# Designing a minibinder against the loops of a Hyphomicrobium pyrophosphokinase

A site made mostly of loops offers a binder little regular structure to grip. Here, on 2-amino-4-hydroxy-6-hydroxymethyldihydropteridine pyrophosphokinase from an unclassified Hyphomicrobium, the loops mix nonpolar side chains, exposed backbone and positive charges. A 90-residue, three-helix binder must cover the greasy surfaces without stranding the polar groups between them. Nothing here was measured: all structures and effects on binding are computed.

Target sequence: MPKALAGAKCLISLGANVPGRWGAPAATLRRAISILEQNQVFIAACSRIYRTPAHPGAGLMPNFYNAAVIVQTNLPPAGILRLLKKIERMAGRRIKPRWSARPLDLDLIDYGGRILNWPATTRVGSPLVLPHPFMHERGFVLLPLDEIAPHWRHPVLGISVGALIRRDPGLRRGIAQVGQLIL

Starting binder: NDEDDDKEFFKMMEKIYESYKSGGDLEELIKLIKDLIKFIIEVYKKDLKENSDELTEDDKKILKAQYEWLLENAKEALKKVKKKKKKKKQ

Modelled complex:
């Protein structure tokens, strides 16, 4: 049987900085992985959990907890995005958004190397942009990805995750591995 | 009203960041962080009271946990600045 029918290989970034319906940030990230699996999204690899400072300075805002996964799915890009949005809603109800609180953020980073609407973020209606328009500037995205996909190349920039981090060592500032995503 | 609370929060955060960056007046920084803590508590009480009929018990639990998480970080920051002030006096 050919293995080539396994669907598209995608990179997803996870983040949380406040408790949600499923508890503290680390528990929320783990639950999100479980729900992806329940929705016919195969988890090919999981990073560890990383702790990321929300802002340099006095430490007034809670740290983020970040991770990344490699998945395979038959869902089209819009379908996987819709599933990620559904999982975000399930993780916590905010009566109103307050002060950068994020019980769960799920970002589609890459969908099979596709380039879509990149890097445009100015259109009304927030079209799907692939790869994620800011992933290459974010240590909290790149460091977990470097752990599980160090040779992945940005389809627009032509640069590996490892090379992006080596070019800007400041991307590592304050970020530490703090736990396991899969227990 | 909610927009006014958010604008005030970010104003207070900006003042704290500016005071922190200047590095000079730890007493002022302590005052600013204490004011932020008080403000966060006031907004929590307001959100809970104004939304009480719409909130399930699970929603109230989540809201409380989120505000406690925010307050914990601000209180830890305050402790660090107070320790720094004591060391400078010695």
């Amino acid at each position: 049987m050919p293995k080539a029918l396994a669907g598209a290989k995608c990179l997803i970034s996870l983040g949380a900085n406040v408790p949600g319906r499923w508890g503290a940030p680390a528990a929320t990230l783990r639950r999100a992985i479980s729900i992806l699996e329940q929705n016919q999204v195969f988890i090919a690899a999981c990073s560890r959990i990383y702790r990321t400072p929300a802002h340099p300075g006095a430490g007034l805002m809670p740290n983020f907890y970040n991770a990344a996964v490699i998945v395979q799915t038959n869902l089209p890009p819009a379908g996987i995005l819709r599933l990620l949005k559904k999982i975000e809603r399930m993780a916590g109800r905010r009566i109103k958004p307050r002060w950068s609180a994020r019980p769960l953020d799920l970002d589609l980073i890459d969908y099979g190397g596709r380039i879509l609407n990149w890097p445009a973020t100015t259109r009304v209606g927030s079209p799907l942009v692939l790869p994620h328009p800011f992933m290459h500037e974010r240590g909290f995205v790149l460091l977990p990805l470097d752990e599980i996909a160090p040779h992945w190349r940005h389809p627009v920039l032509g640069i590996s995750v490892g090379a992006l981090i080596r070019r800007d060592p400041g991307l590592r500032r304050g970020i530490a591995q703090v736990g396991q995503l899969i227990l | 009203n909610d927009e006014d609370d958010d604008k005030e929060f970010f104003k207070m955060m900006e003042k704290i960041y500016e005071s922190y960056k200047s590095g000079g007046d730890l007493e002022e920084l302590i005052k600013l962080i204490k004011d932020l803590i008080k403000f966060i508590i006031e907004v929590y009480k307001k959100d809970l009271k104004e939304n009480s009929d719409e909130l399930t018990e699970d929603d109230k639990k989540i809201l409380k946990a989120q505000y406690e998480w925010l307050l914990e970080n601000a209180k830890e920051a305050l402790k660090k600045v107070k320790k720094k002030k004591k060391k400078k006096k010695q």

Each mutant is made from the current lead, initially the starting binder, and compared with it. Substitutions are always in the binder, and target residues are marked as such.

1. Y20R+Q66F changes a helix 1 tyrosine resting on target G57 and A58, and a helix 3 glutamine that touches target V18 and P19 and hydrogen-bonds to the latter's backbone. The mutant ranks far lower. It cannot be placed reliably on the target, so its contacts are unknown. Phenylalanine cannot make glutamine's hydrogen bond, which may matter, but either substitution could be responsible.

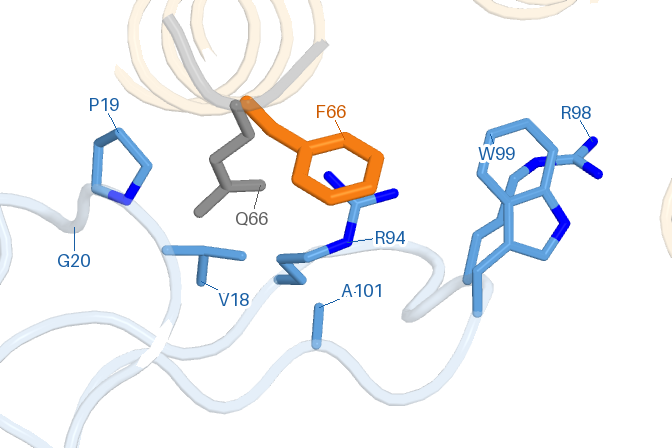
Q66F near target V18, P19 and G20, with the old side chain gray, the new one orange and target residues blue. Throughout, dashed lines are the polar contacts of just the one model drawn; only those that persist from model to model count as bonds in the text.

2. N73T replaces a helix 3 asparagine lying against target M61 and P62. The modelled interface improves, and this becomes the current lead. Threonine keeps both contacts and adds target L60. Its compact, partly nonpolar side chain probably suits this greasy loop better than an amide.

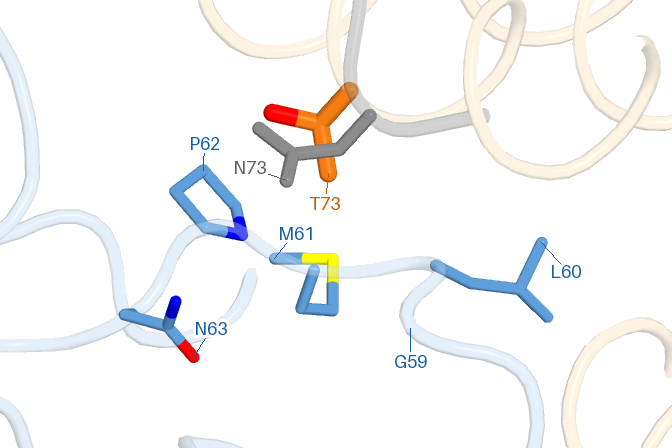
N73T beside target L60, M61 and P62.

3. F10Y+L48E+T73H alters F10, which touches target W99, L48, which has no consistent target partner, and the new threonine against target L60, M61 and P62. Predicted affinity is much lower. Y10 keeps its partner and E48 finds none. H73 hydrogen-bonds to the backbone of target G59 and M61 but leaves L60, while binder W69 loses target A24. The ring may be too bulky here, though its effect is not isolated.

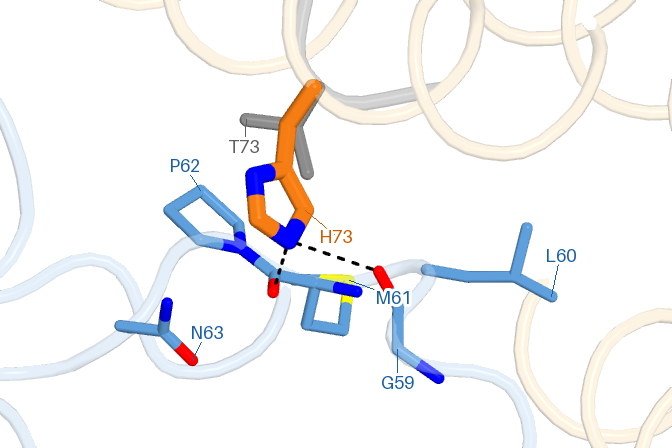
T73H beside target G59, L60, M61 and P62.

4. F9Y+M13V+Y17D spans helix 1, where F9 touches target M61 and W99, M13 touches target L60 and M61, and Y17 touches target H55. The combination is predicted to be harmful. Y9 loses target M61, V13 loses target L60, and D17 only grazes target H55 and A58. Neighbouring contacts shift too, suggesting that the helix sits less snugly on the loop.

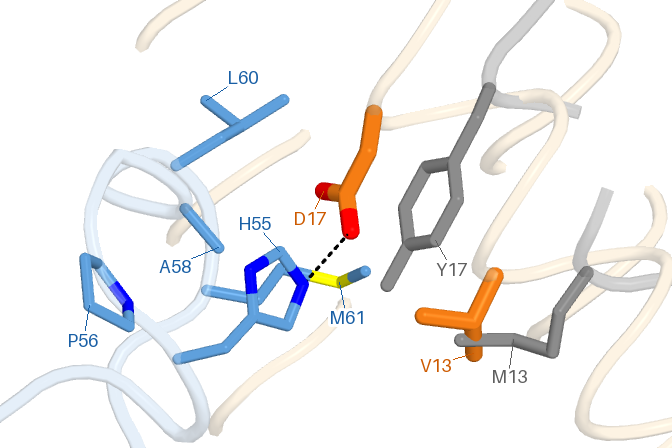
Y17D and M13V near target H55, A58, L60 and M61.

5. D6W+F10I+M13I removes a helix 1 aspartate that forms a salt bridge with target R98 and a hydrogen bond with target W99. It also changes F10, against that tryptophan, and M13, against target L60 and M61. The modelled interface deteriorates. W6 lies against both former partners without the polar bonds, I10 has no stable contact, and I13 keeps only target L60. Binder D5 also loses its bridge to target R98, so poorer charge pairing is a plausible cause.

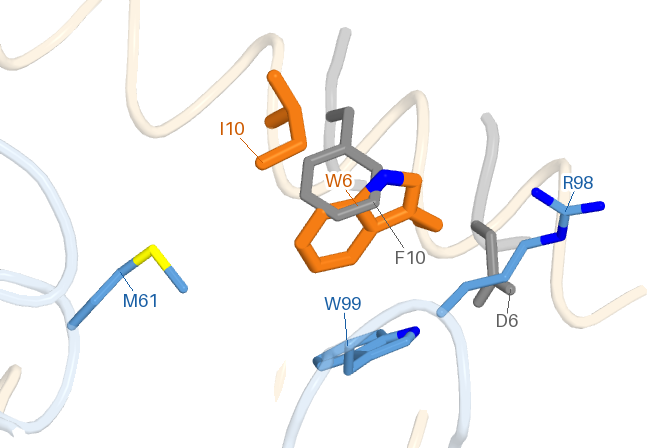
D6W and F10I near target M61, R98 and W99.

6. Y17R+Y20S+D59Q replaces the tyrosines touching target H55, G57 and A58, along with a helix 3 aspartate that rests on target I95 in the current lead. The ranking hardly moves, and the lead stays. Q59 keeps that contact, whereas R17 and S20 make no lasting ones. The two rings therefore seem dispensable, at least in this combination.

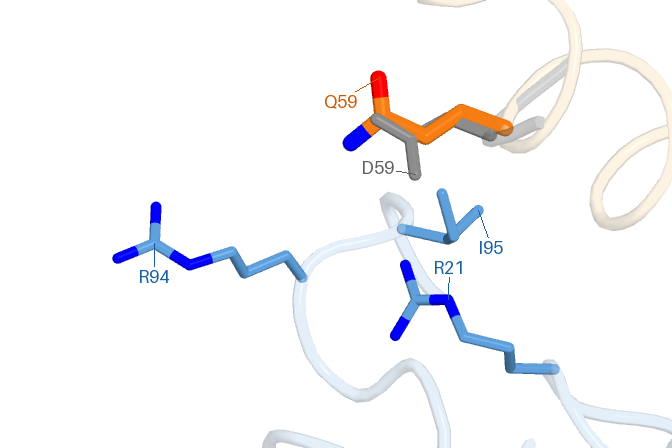
D59Q near target R21, R94 and I95.

7. I62V+L70M changes two helix 3 residues, I62 against target G20 and R21, and L70 against target P62 and W99. The mutant is expected to be a stronger binder and takes over as the current lead. All these contacts persist, and V62 adds target I95. A smaller branched residue and a flexible methionine may let the helix settle better, but their contributions cannot be separated.

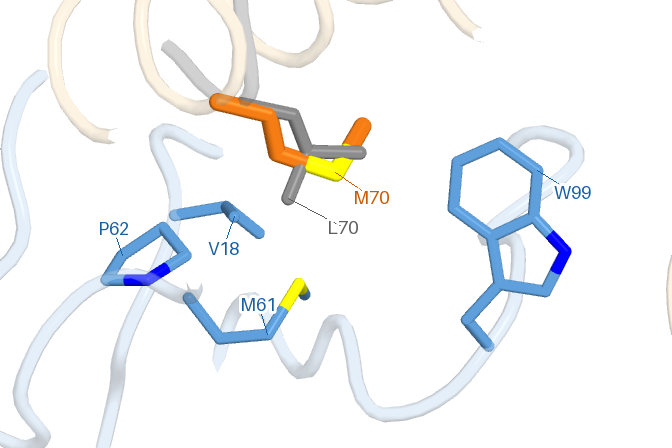
L70M among target V18, M61, P62 and W99.

8. Y17D, now alone, removes a ring that touches target H55, P56 and G57 in this lead. Predicted affinity is lower. D17 contacts target G57 and A58, while binder F9 loses target M61 and binder M13 and I16 lose target L60. Since arginine was tolerated here in mutant 6, the likelier problem is a short, negative side chain beside a loop with no charge to pair it.

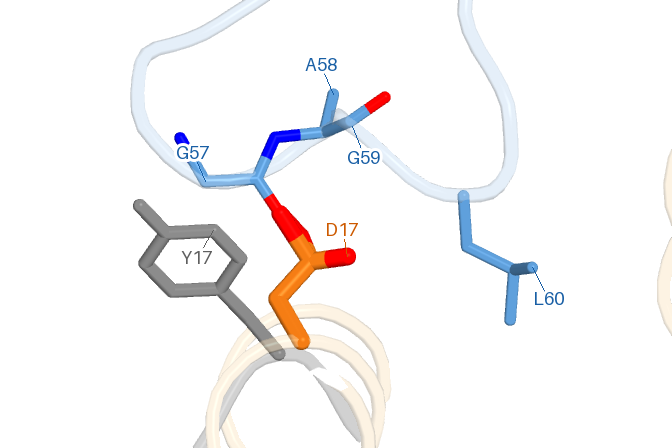
Y17D near target G57, A58, G59 and L60, with the old binder laid onto the new pose.

9. L36I+T73S alters L36 in helix 2, which touches target L60, and T73, which touches target L60, M61 and P62. The pair is predicted to be harmless but brings no gain, so it is not kept. I36 holds its contact, and S73 hydrogen-bonds to the backbone of target L60 and M61. Binder A74 and A77 pick up target L60 as I16 lets go. Polar bonds and packing appear to trade about evenly.

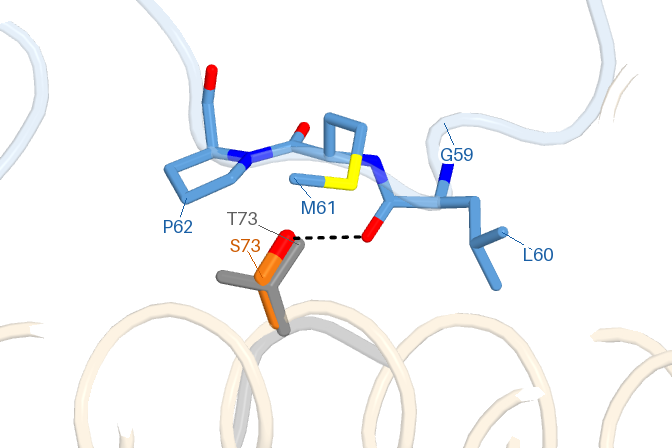
T73S beside target G59, L60, M61 and P62.

10. F9Y, by itself, adds a hydroxyl to the ring touching target M61 and W99. This mutant ranks lower. Y9 keeps the tryptophan but loses the methionine, although binder F39 and A77 gain contacts. The hydroxyl may be hard to accommodate with these particular neighbours.

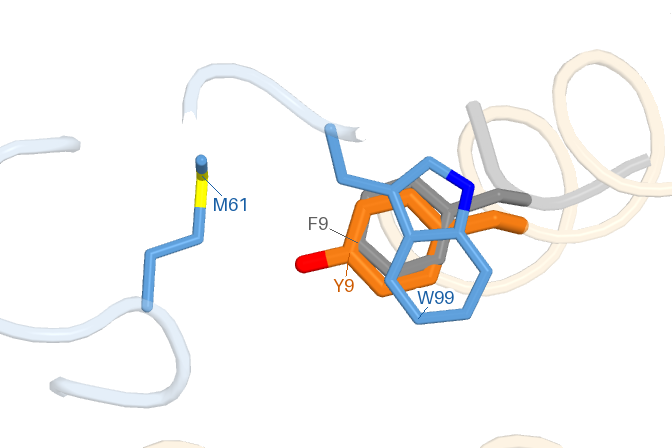
F9Y near target M61 and W99.

11. D5E+D6M changes two aspartates that form salt bridges with target R98; D6 also touches and hydrogen-bonds to target W99. The modelled interface deteriorates sharply. E5 merely brushes the tryptophan, M6 lies against the arginine, and both bridges vanish. Binder F10 and I40 lose target W99 as well. Keeping a negative charge seems insufficient unless it is positioned to meet the arginine.

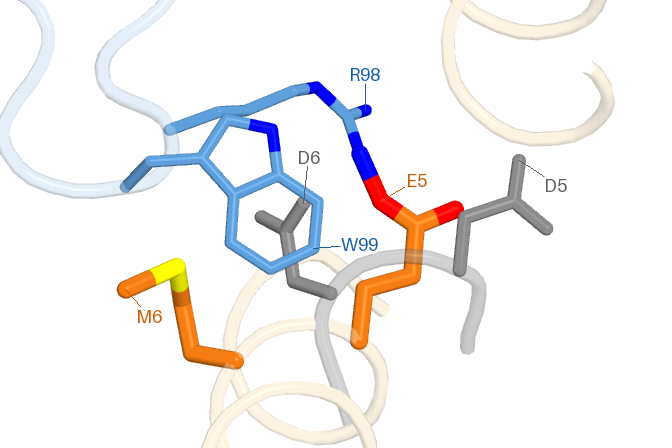
D6M and D5E near target R98 and W99.

12. N51L replaces a helix 2 asparagine that only skims target K96. Predicted affinity is essentially unchanged, and the lead stays. Leucine does settle against the lysine, but such a contact at the edge of the site probably adds little.

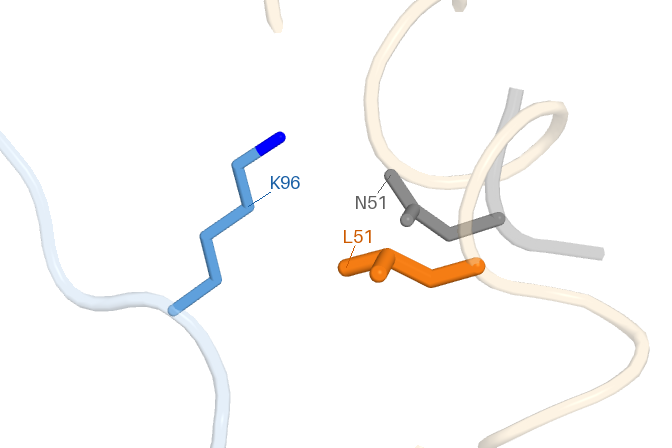
N51L beside target K96.

13. I40L+N51L+A65E combines that same substitution near target K96 with changes to I40, against target W99, and A65, against target P19. The result is expected to be a weaker binder. Each new residue contacts the corresponding partner, but binder V43 loses target R98 and Y67 loses target W99. As N51L alone was neutral, suspicion falls on the reshaped position 40 or the charge placed beside proline.

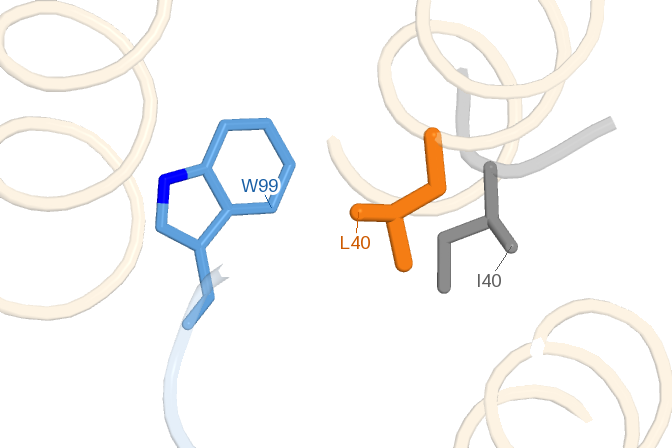
I40L beside target W99.

14. D6I+F9R+V43F alters D6, bonded to target R98 and W99, F9, against target M61 and W99, and V43 in helix 2, against target R98 and W99. The set is predicted to be very harmful. I6 touches target P97 and R98 without polar bonds, R9 hydrogen-bonds to the backbone of target R98 but leaves M61, and F43 keeps both partners. Removing an acid while adding a base near an arginine is probably costly.

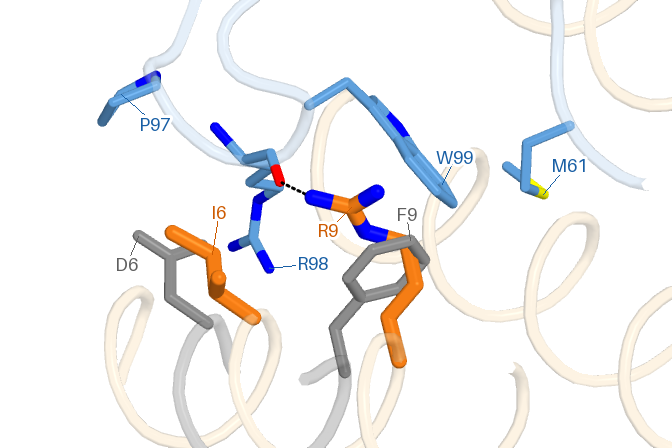
F9R and D6I near target M61, P97, R98 and W99.

15. F9Y+M13V+I40M changes F9, against target M61 and W99, M13, against target L60 and M61, and I40, against target W99. Predicted affinity is higher, making this the current lead. Y9 now retains both partners, V13 keeps target L60, and M40 stays on the tryptophan. Binder M70 gains target V18, while T73 loses target L60. F9Y ranked lower alone and with M13V+Y17D, so context seems decisive: a smaller residue at 13 and a flexible one at 40 may together make room for tyrosine.

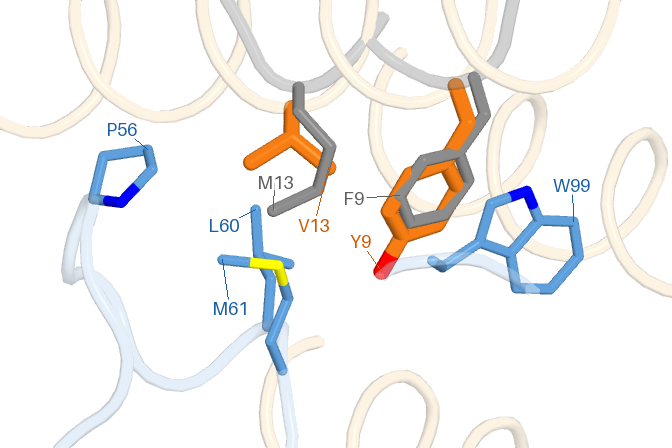
F9Y and M13V near target P56, L60, M61 and W99.

16. S22K changes a helix 1 serine with no regular target contact. The mutant ranks about level with the lead and is not adopted. K22 finds no partner either. Binder M70 gains target A101, while Y9 loses target M61 and V13 loses target L60; those shifts have no obvious link to the lysine and caution against overreading any single contact.

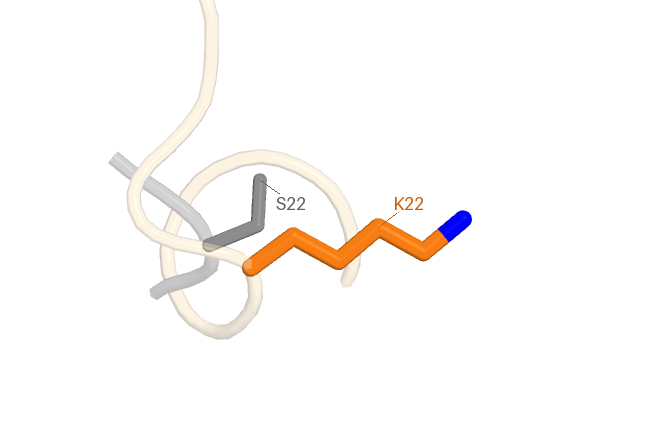
S22K, with no target residue close enough to be drawn.

The best design is mutant 15, carrying F9Y+M13V+I40M+I62V+L70M+N73T. It ranks far higher than the start, and its interface is predicted with confidence.

Final binder: NDEDDDKEYFKMVEKIYESYKSGGDLEELIKLIKDLIKFMIEVYKKDLKENSDELTEDDKKVLKAQYEWMLETAKEALKKVKKKKKKKKQ

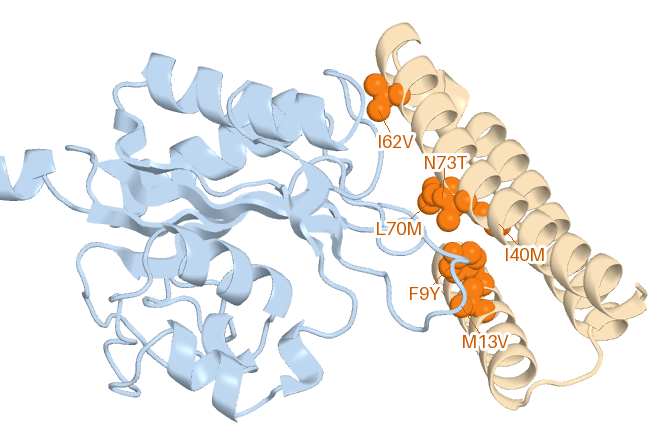
The whole final complex, with the target pale blue, the binder pale orange and side chains that differ from the start as orange spheres.

The predictions favor acids around target K96 and R98, supplied by binder D2, D5, D6 and D47. Every mutant lacking D6 ranks lower, though each carries other substitutions. Target W99 calls for aromatic and nonpolar cover from binder Y9, F10, M40, V43, Y67 and M70, with tyrosine at 9 favored only alongside V13 and M40.

Target L60, M61 and P62 suit nonpolar packing, including binder V13, I16, I33, L36 and A77, and a small hydroxyl-bearing residue at 73. Along target N17 to R21, binder Q66 and W69 provide backbone hydrogen bonds while V62 and A65 supply compact packing, though none is tested alone.

The predictions argue against aspartate at binder position 17 and, less directly, against a nonpolar residue at 6, arginine at 9, histidine at 73 and the Y20R+Q66F pair. The substitutions tried at 22 and 51 make little predicted difference.